# Fitting a helical minibinder to a pentatricopeptide repeat protein

The starting design is a 78-residue minibinder that lays two helices against its target, a mitochondrial pentatricopeptide repeat-containing protein from asterids.

Target: MTKTGCQPDIVTYHCFFTCLEKPREILKLFDRMIESGVRPRMDTYVMLMRKFGRWGFLRPVFLVWKKMEEHGLSPDEFAYNALIDVLLQKGLVDMARKYDEDVIERAFS

Starting design: SQEEIQQEINDNEFIAEMLEPFIRTAARDKRYYKALLLSGQASPEVEREYRIAARRLFIFRAALRKIRSKIAALRAMQ

The binder's helix 1 gathers hydrophobic side chains around target F62, while helix 2 covers target Y80, L83, I84 and L87. Salt bridges join binder D11 to target R59 and binder R48 to target E77.

All structures and effects on binding here are computed, not measured. Each round makes substitutions in the reference, the best design so far, and is compared with it.

## The salt bridges and hydrophobic core

Round 1 makes E4N/D11N/R56L. E4 has no steady contact, D11 pairs with target R59, and R56 rests on target Y80. Can neutral side chains replace these charges?

Result: The variant is expected to be a much weaker binder. L56 touches target Y80 and I84, but the binder shifts and both original salt bridges disappear, which may explain the decline.

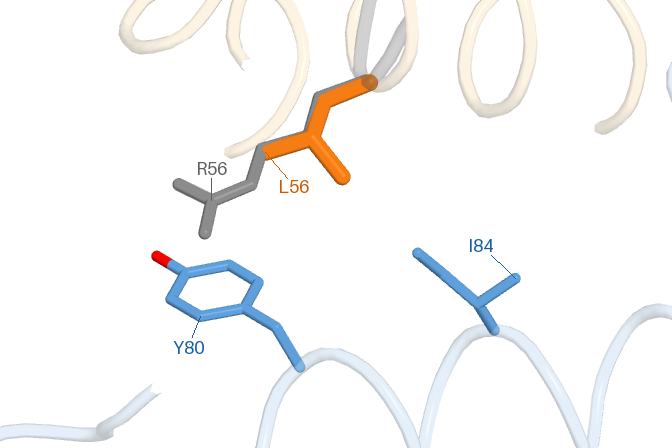
R56L beside target Y80 and I84, with the old side chain gray, the new one orange and target residues blue. Here and below, any dashes link polar atoms that lie close in one sampled model; some don't hold up in repeat predictions, and the text doesn't count them.

Round 2 tries D11Y/F60Y. D11 again gives up its salt bridge, and F60 sits among target Y80, L83, I84 and L87. How do two tyrosines fare?

Result: Much weaker binding is expected, and the binder cannot be placed reliably. The missing charge or a hydroxyl in hydrophobic surroundings could be responsible.

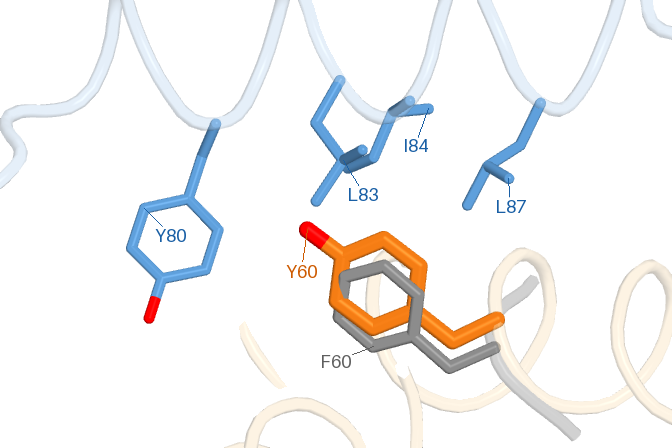
F60Y overlaid on the earlier pose, with target Y80, L83, I84 and L87.

Round 3 is M18F/R55E. M18 lies against target F62, and R55 grazes target I84. What do an added ring and a reversed charge do?

Result: This is expected to be a weaker binder. F18 reaches target F62, W65, K66 and L83, but binder L19 and F22 lose target F62, so the ring may crowd its neighbors.

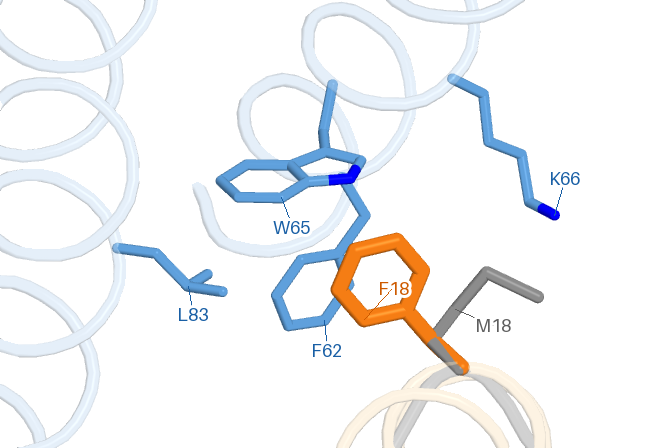
M18F with target F62, W65, K66 and L83.

Round 4 brings P21E/A54R, at positions with no steady target contact. Does adding charges there matter?

Result: The variant is expected to be a stronger binder and becomes the reference, carrying both substitutions forward. R54 forms salt bridges with target D102 and E105, plausibly adding an anchor. E21 makes no lasting contact, but removing proline could steady helix 1.

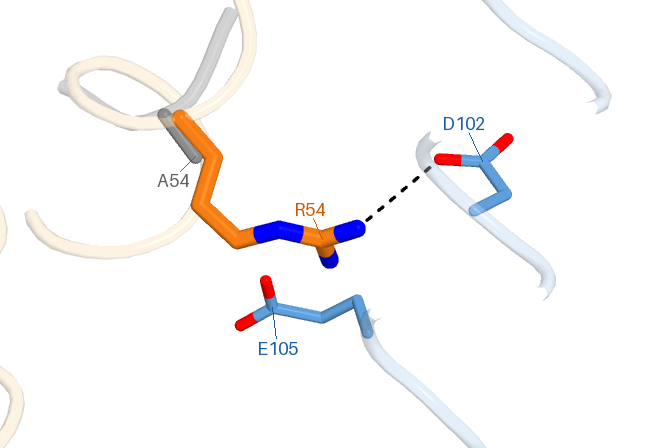
A54R with target D102 and E105.

## The target's loop and neighboring helices

Round 5 tests N12Y/K70R. N12 has no regular partner, and K70 brushes target L92. What comes of larger side chains at these edges?

Result: Binding is expected to stay about the same, so the reference stands. R70 settles against target L92 and Y12 skims target L58, apparently adding little.

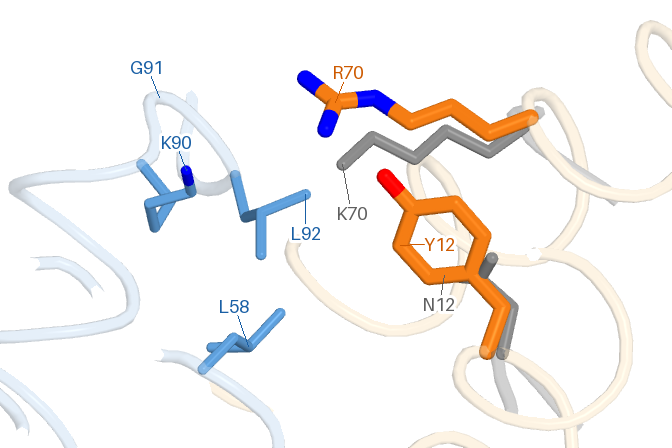
K70R and N12Y with target L58, K90, G91 and L92.

Round 6 makes F14L/A63F. F14 touches target R59, F62, L63 and K66; A63 touches target L87 and shares a backbone hydrogen bond with target L92. Can a ring move between these sites?

Result: A much weaker binder is expected. The pose shifts, L14 only grazes target L63, and F63 meets target L58, L87 and K90 without the backbone bond. One side chain may be too small and the other too large.

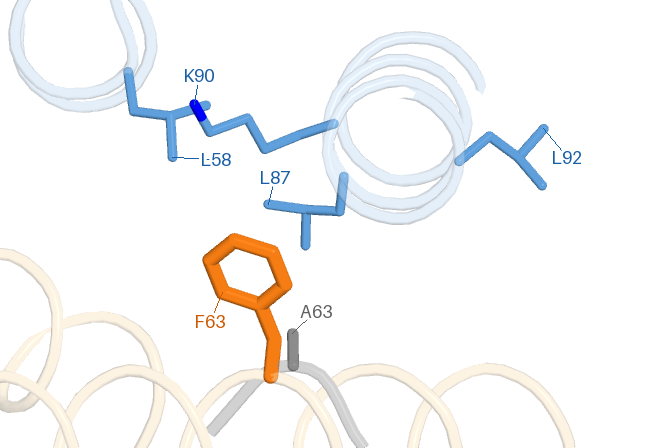
A63F with target L58, L87, K90 and L92.

Round 7 tries F58Y/A63L. F58 lies along target V93, R97, K98 and E101, and A63 adjoins target L87 and L92. Is there room for both to grow?

Result: The variant is expected to bind far more weakly, with no dependable pose. Leucine may crowd the loop, though the tyrosine could also contribute.

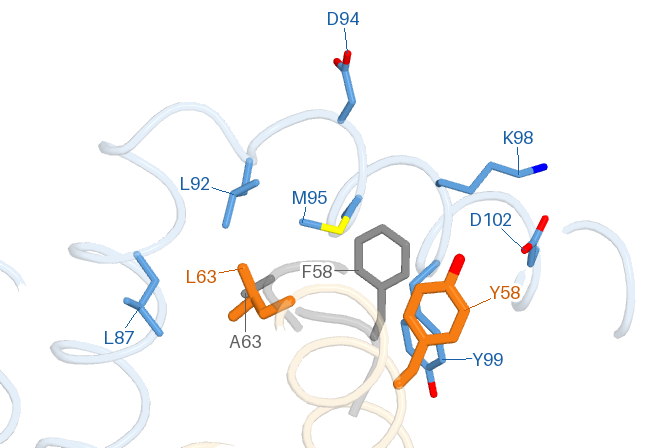
F58Y and A63L with target L87, L92, D94, M95, K98, Y99 and D102.

Round 8 is I15F/Y50N. I15 contacts target L58, R59 and F62, while Y50 has no steady partner. How does this pair fare?

Result: Weaker binding is expected. F15 keeps the same partners, but binder L19 loses target F62, suggesting that the ring disturbs nearby packing.

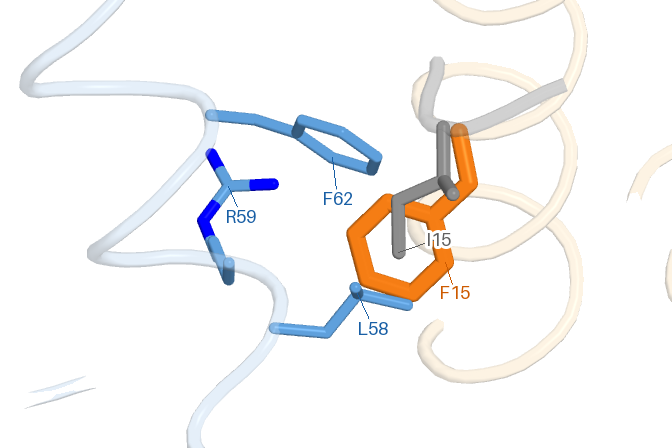
I15F with target L58, R59 and F62.

Round 9 makes R56K/I67V. R56 rests on target Y80 and I67 on target L92. Are similar side chains interchangeable here?

Result: This is expected to be a much weaker binder. K56 still touches target Y80, but the shorter V67 loses target L92. Lysine also lacks arginine's flat guanidinium group, which can stack on rings, so either change could matter.

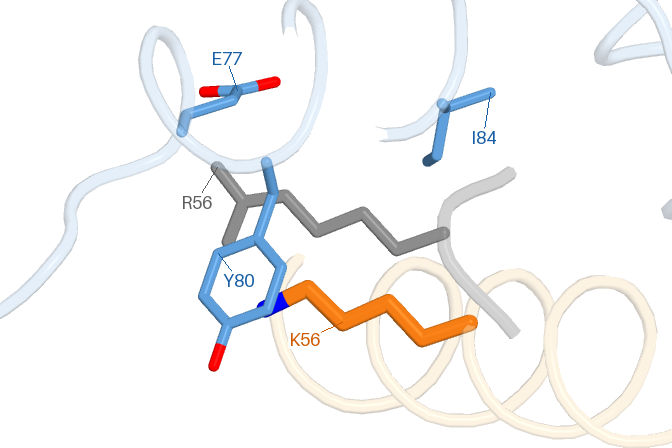
R56K with target E77, Y80 and I84.

Round 10 combines K30R/F58L/F60Y. K30 has no steady contact, F58 covers target V93, R97, K98 and E101, and F60 fills the patch around target L83. What follows when both phenylalanines change?

Result: Binding is expected to be far weaker, and no reliable pose emerges. F60Y recurs from round 2, casting suspicion on its hydroxyl, although it is never tested alone.

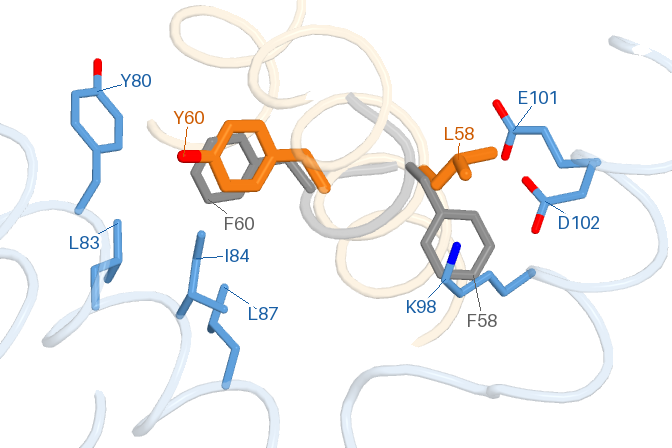
F60Y and F58L overlaid on the earlier pose, with target Y80, L83, I84, L87, K98, E101 and D102.

Round 11 tries R48Y/A63H/I67F. R48 pairs with target E77, A63 touches target L87 and L92, and I67 also touches that L92. Can helix 2 take three more rings?

Result: The expectation is a much weaker binder, whose position is uncertain. Tyrosine cannot form the salt bridge, and the other rings may crowd the loop.

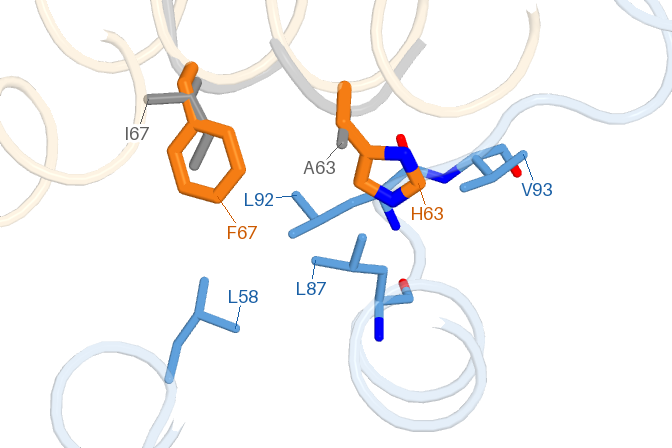
A63H and I67F overlaid on the earlier pose, with target L58, L87, L92 and V93.

Round 12 is R56M/R65Q. R56 lies on target Y80, and R65 touches target R97 despite their like charges. What does neutralizing both do?

Result: Much weaker binding is expected. M56 keeps target Y80, Q65 loses its contact, and binder R48 parts from target E77. Any relief from repulsion seems outweighed, perhaps because position 56 needs more than hydrophobic contact.

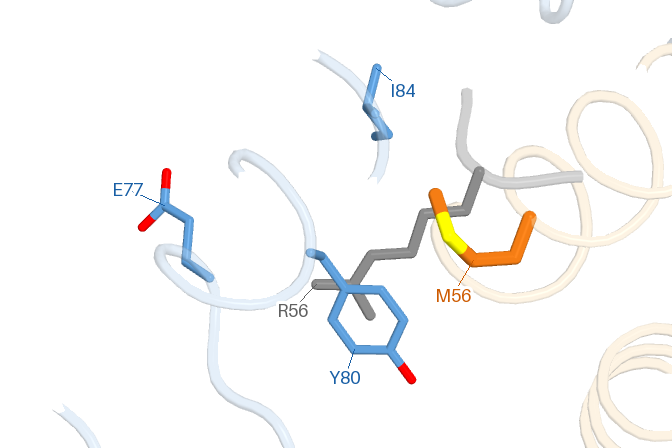
R56M with target E77, Y80 and I84.

## Around target F62, W65 and E77

Round 13 makes L19F/F22Y/R55K. L19 touches target F62, F22 touches target F62, W65 and L83, and R55 skims target I84. Does this aromatic surface suit bulkier partners?

Result: The variant is expected to be a far weaker binder and has no trustworthy pose. Crowding near target F62 is one possible cause.

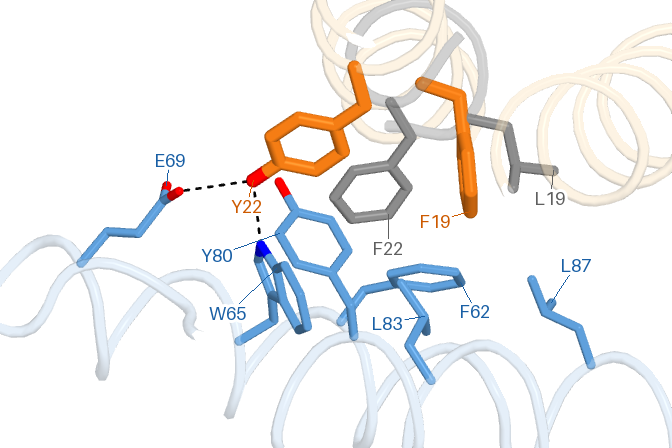
F22Y and L19F with target F62, W65, E69, Y80, L83 and L87.

Round 14 tests F22N/R56Y. F22 meets target F62, W65 and L83, and R56 meets target Y80. How do an amide and a ring serve instead?

Result: Far weaker binding is expected, with the pose unresolved. Asparagine may be too polar for its surroundings, and tyrosine removes the arginine at 56.

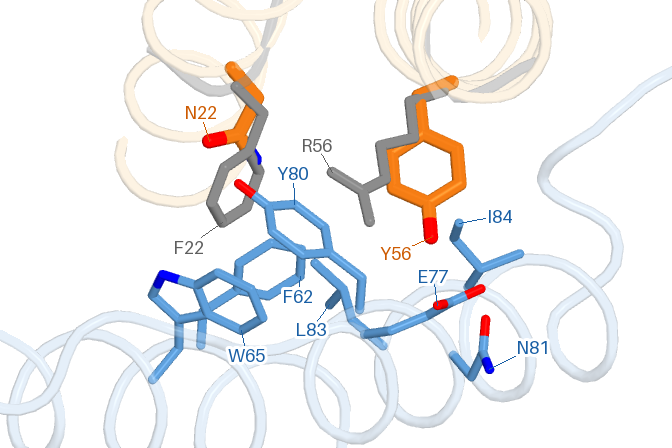
R56Y and F22N overlaid on the earlier pose, with target F62, W65, E77, Y80, N81, L83 and I84.

Round 15 tries D11G/A63S/K70P. D11 pairs with target R59, A63 touches target L87 and L92, and K70 brushes the latter. What happens with three compact residues?

Result: A much weaker binder is expected, again without a clear pose. Glycine removes a salt bridge, serine adds polarity, and proline may bend helix 2; their effects cannot be separated.

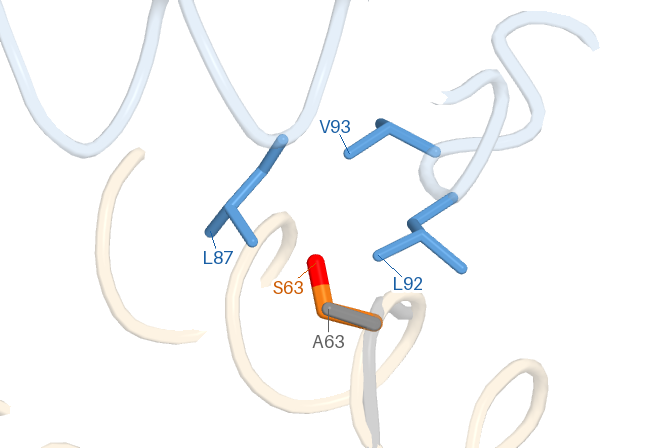
A63S overlaid on the earlier pose, with target L87, L92 and V93.

Round 16 is N12Y/M18Y/F22L. N12 has no steady partner, M18 touches target F62, W65 and K66, and F22 touches target F62, W65 and L83. Can the ring sit one turn earlier?

Result: The variant is expected to bind more weakly. Y18 adds a hydrogen bond to target E69, while L22 retains only target W65. As in round 3, a ring at 18 may be too bulky.

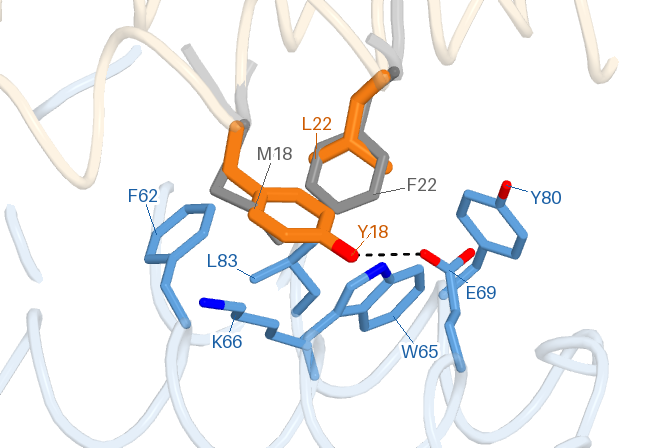
M18Y and F22L with target F62, W65, K66, E69, Y80 and L83.

Round 17 makes I52Y/R65N. I52 grazes target E77, and R65 lies against target R97. How do these polar replacements fare?

Result: This is expected to be a weaker binder. Y52 hydrogen-bonds to target E77, but binder R48 loses its salt bridge there, and N65 loses its contact. The trade may be unfavorable.

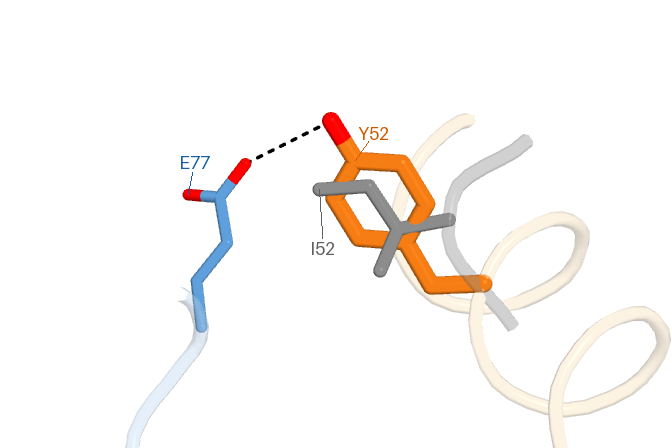
I52Y with target E77.

Round 18 combines F22Y/K34R/Y50F. Only F22 has steady contacts, with target F62, W65 and L83. Do three conservative substitutions make a difference?

Result: Binding is expected to be much weaker, and no convincing pose appears. F22Y recurs from round 13, suggesting that its hydroxyl fits poorly here.

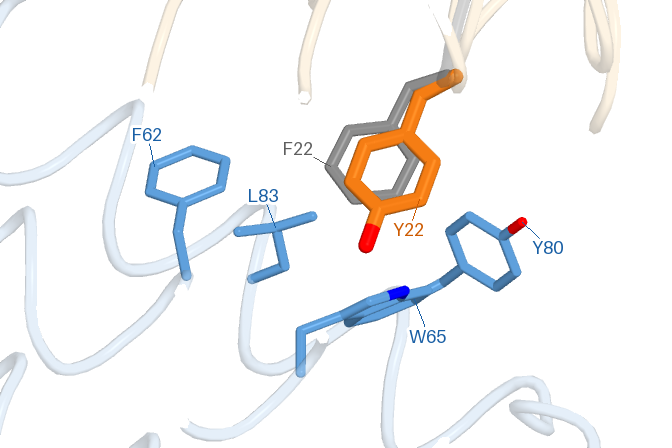
F22Y overlaid on the earlier pose, with target F62, W65, Y80 and L83.

Round 19 tries M18V/F22P/L37A. M18 contacts target F62, W65 and K66, F22 contacts target F62, W65 and L83, and L37 has no steady partner. What does shrinking all three do?

Result: A stronger binder is expected, and it becomes the reference. V18 keeps all of methionine's partners, P22 touches target W65, and binder Y50 gains target F108, which A37 also brushes. Smaller side chains may let the helices settle differently, but no single substitution can be credited.

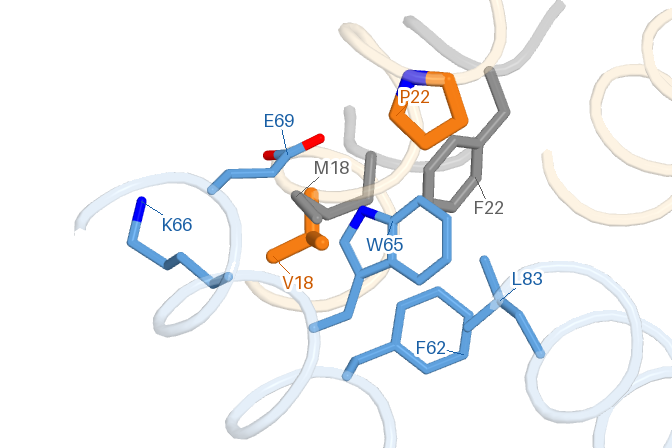
M18V and F22P with target F62, W65, K66, E69 and L83.

## What the target wants

The best design carries M18V/P21E/F22P/L37A/A54R and is expected to be a much stronger binder than the start.

Final design: SQEEIQQEINDNEFIAEVLEEPIRTAARDKRYYKALALSGQASPEVEREYRIARRRLFIFRAALRKIRSKIAALRAMQ

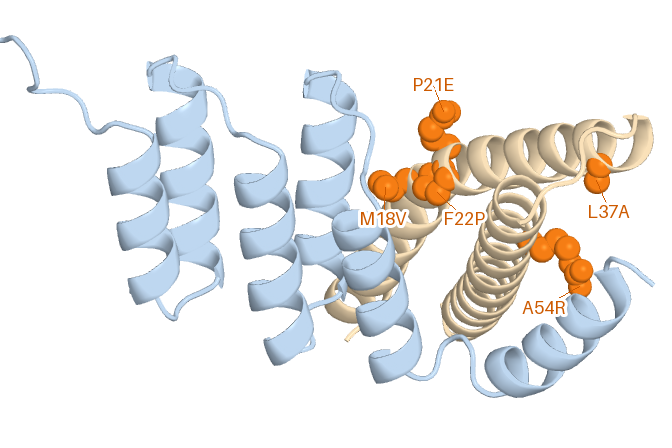
The final complex, with the target pale blue, the binder pale orange and side chains that differ from the start as orange spheres.

Substitutions always come in groups, so advice on single positions is an inference. On the binder's helix 1, the predictions favor acidic D11 opposite target R59, and hydrophobic F14, I15, V18 and L19 around target F62. Compact V18 and P22 suit target W65 in combination with A37.

On helix 2, they favor R48 opposite target E77, R56 on target Y80, and hydrophobic I59 and F60 over target I84. Small, nonpolar A63 and hydrophobic I67 fit beside target L87 and L92. The final pose also covers the target's C-terminal stretch: binder F58 meets target A96, Y99 and D100, and binder Y50 meets target A107 and F108. Binder R54 now lies against target V103 and I104, so its earlier salt bridges may be dispensable.

The predictions argue against rings at binder positions 15, 18 and 63, polar side chains at 22, tyrosine at 60, replacing R56 or R65, and giving up the salt bridges at 11 and 48.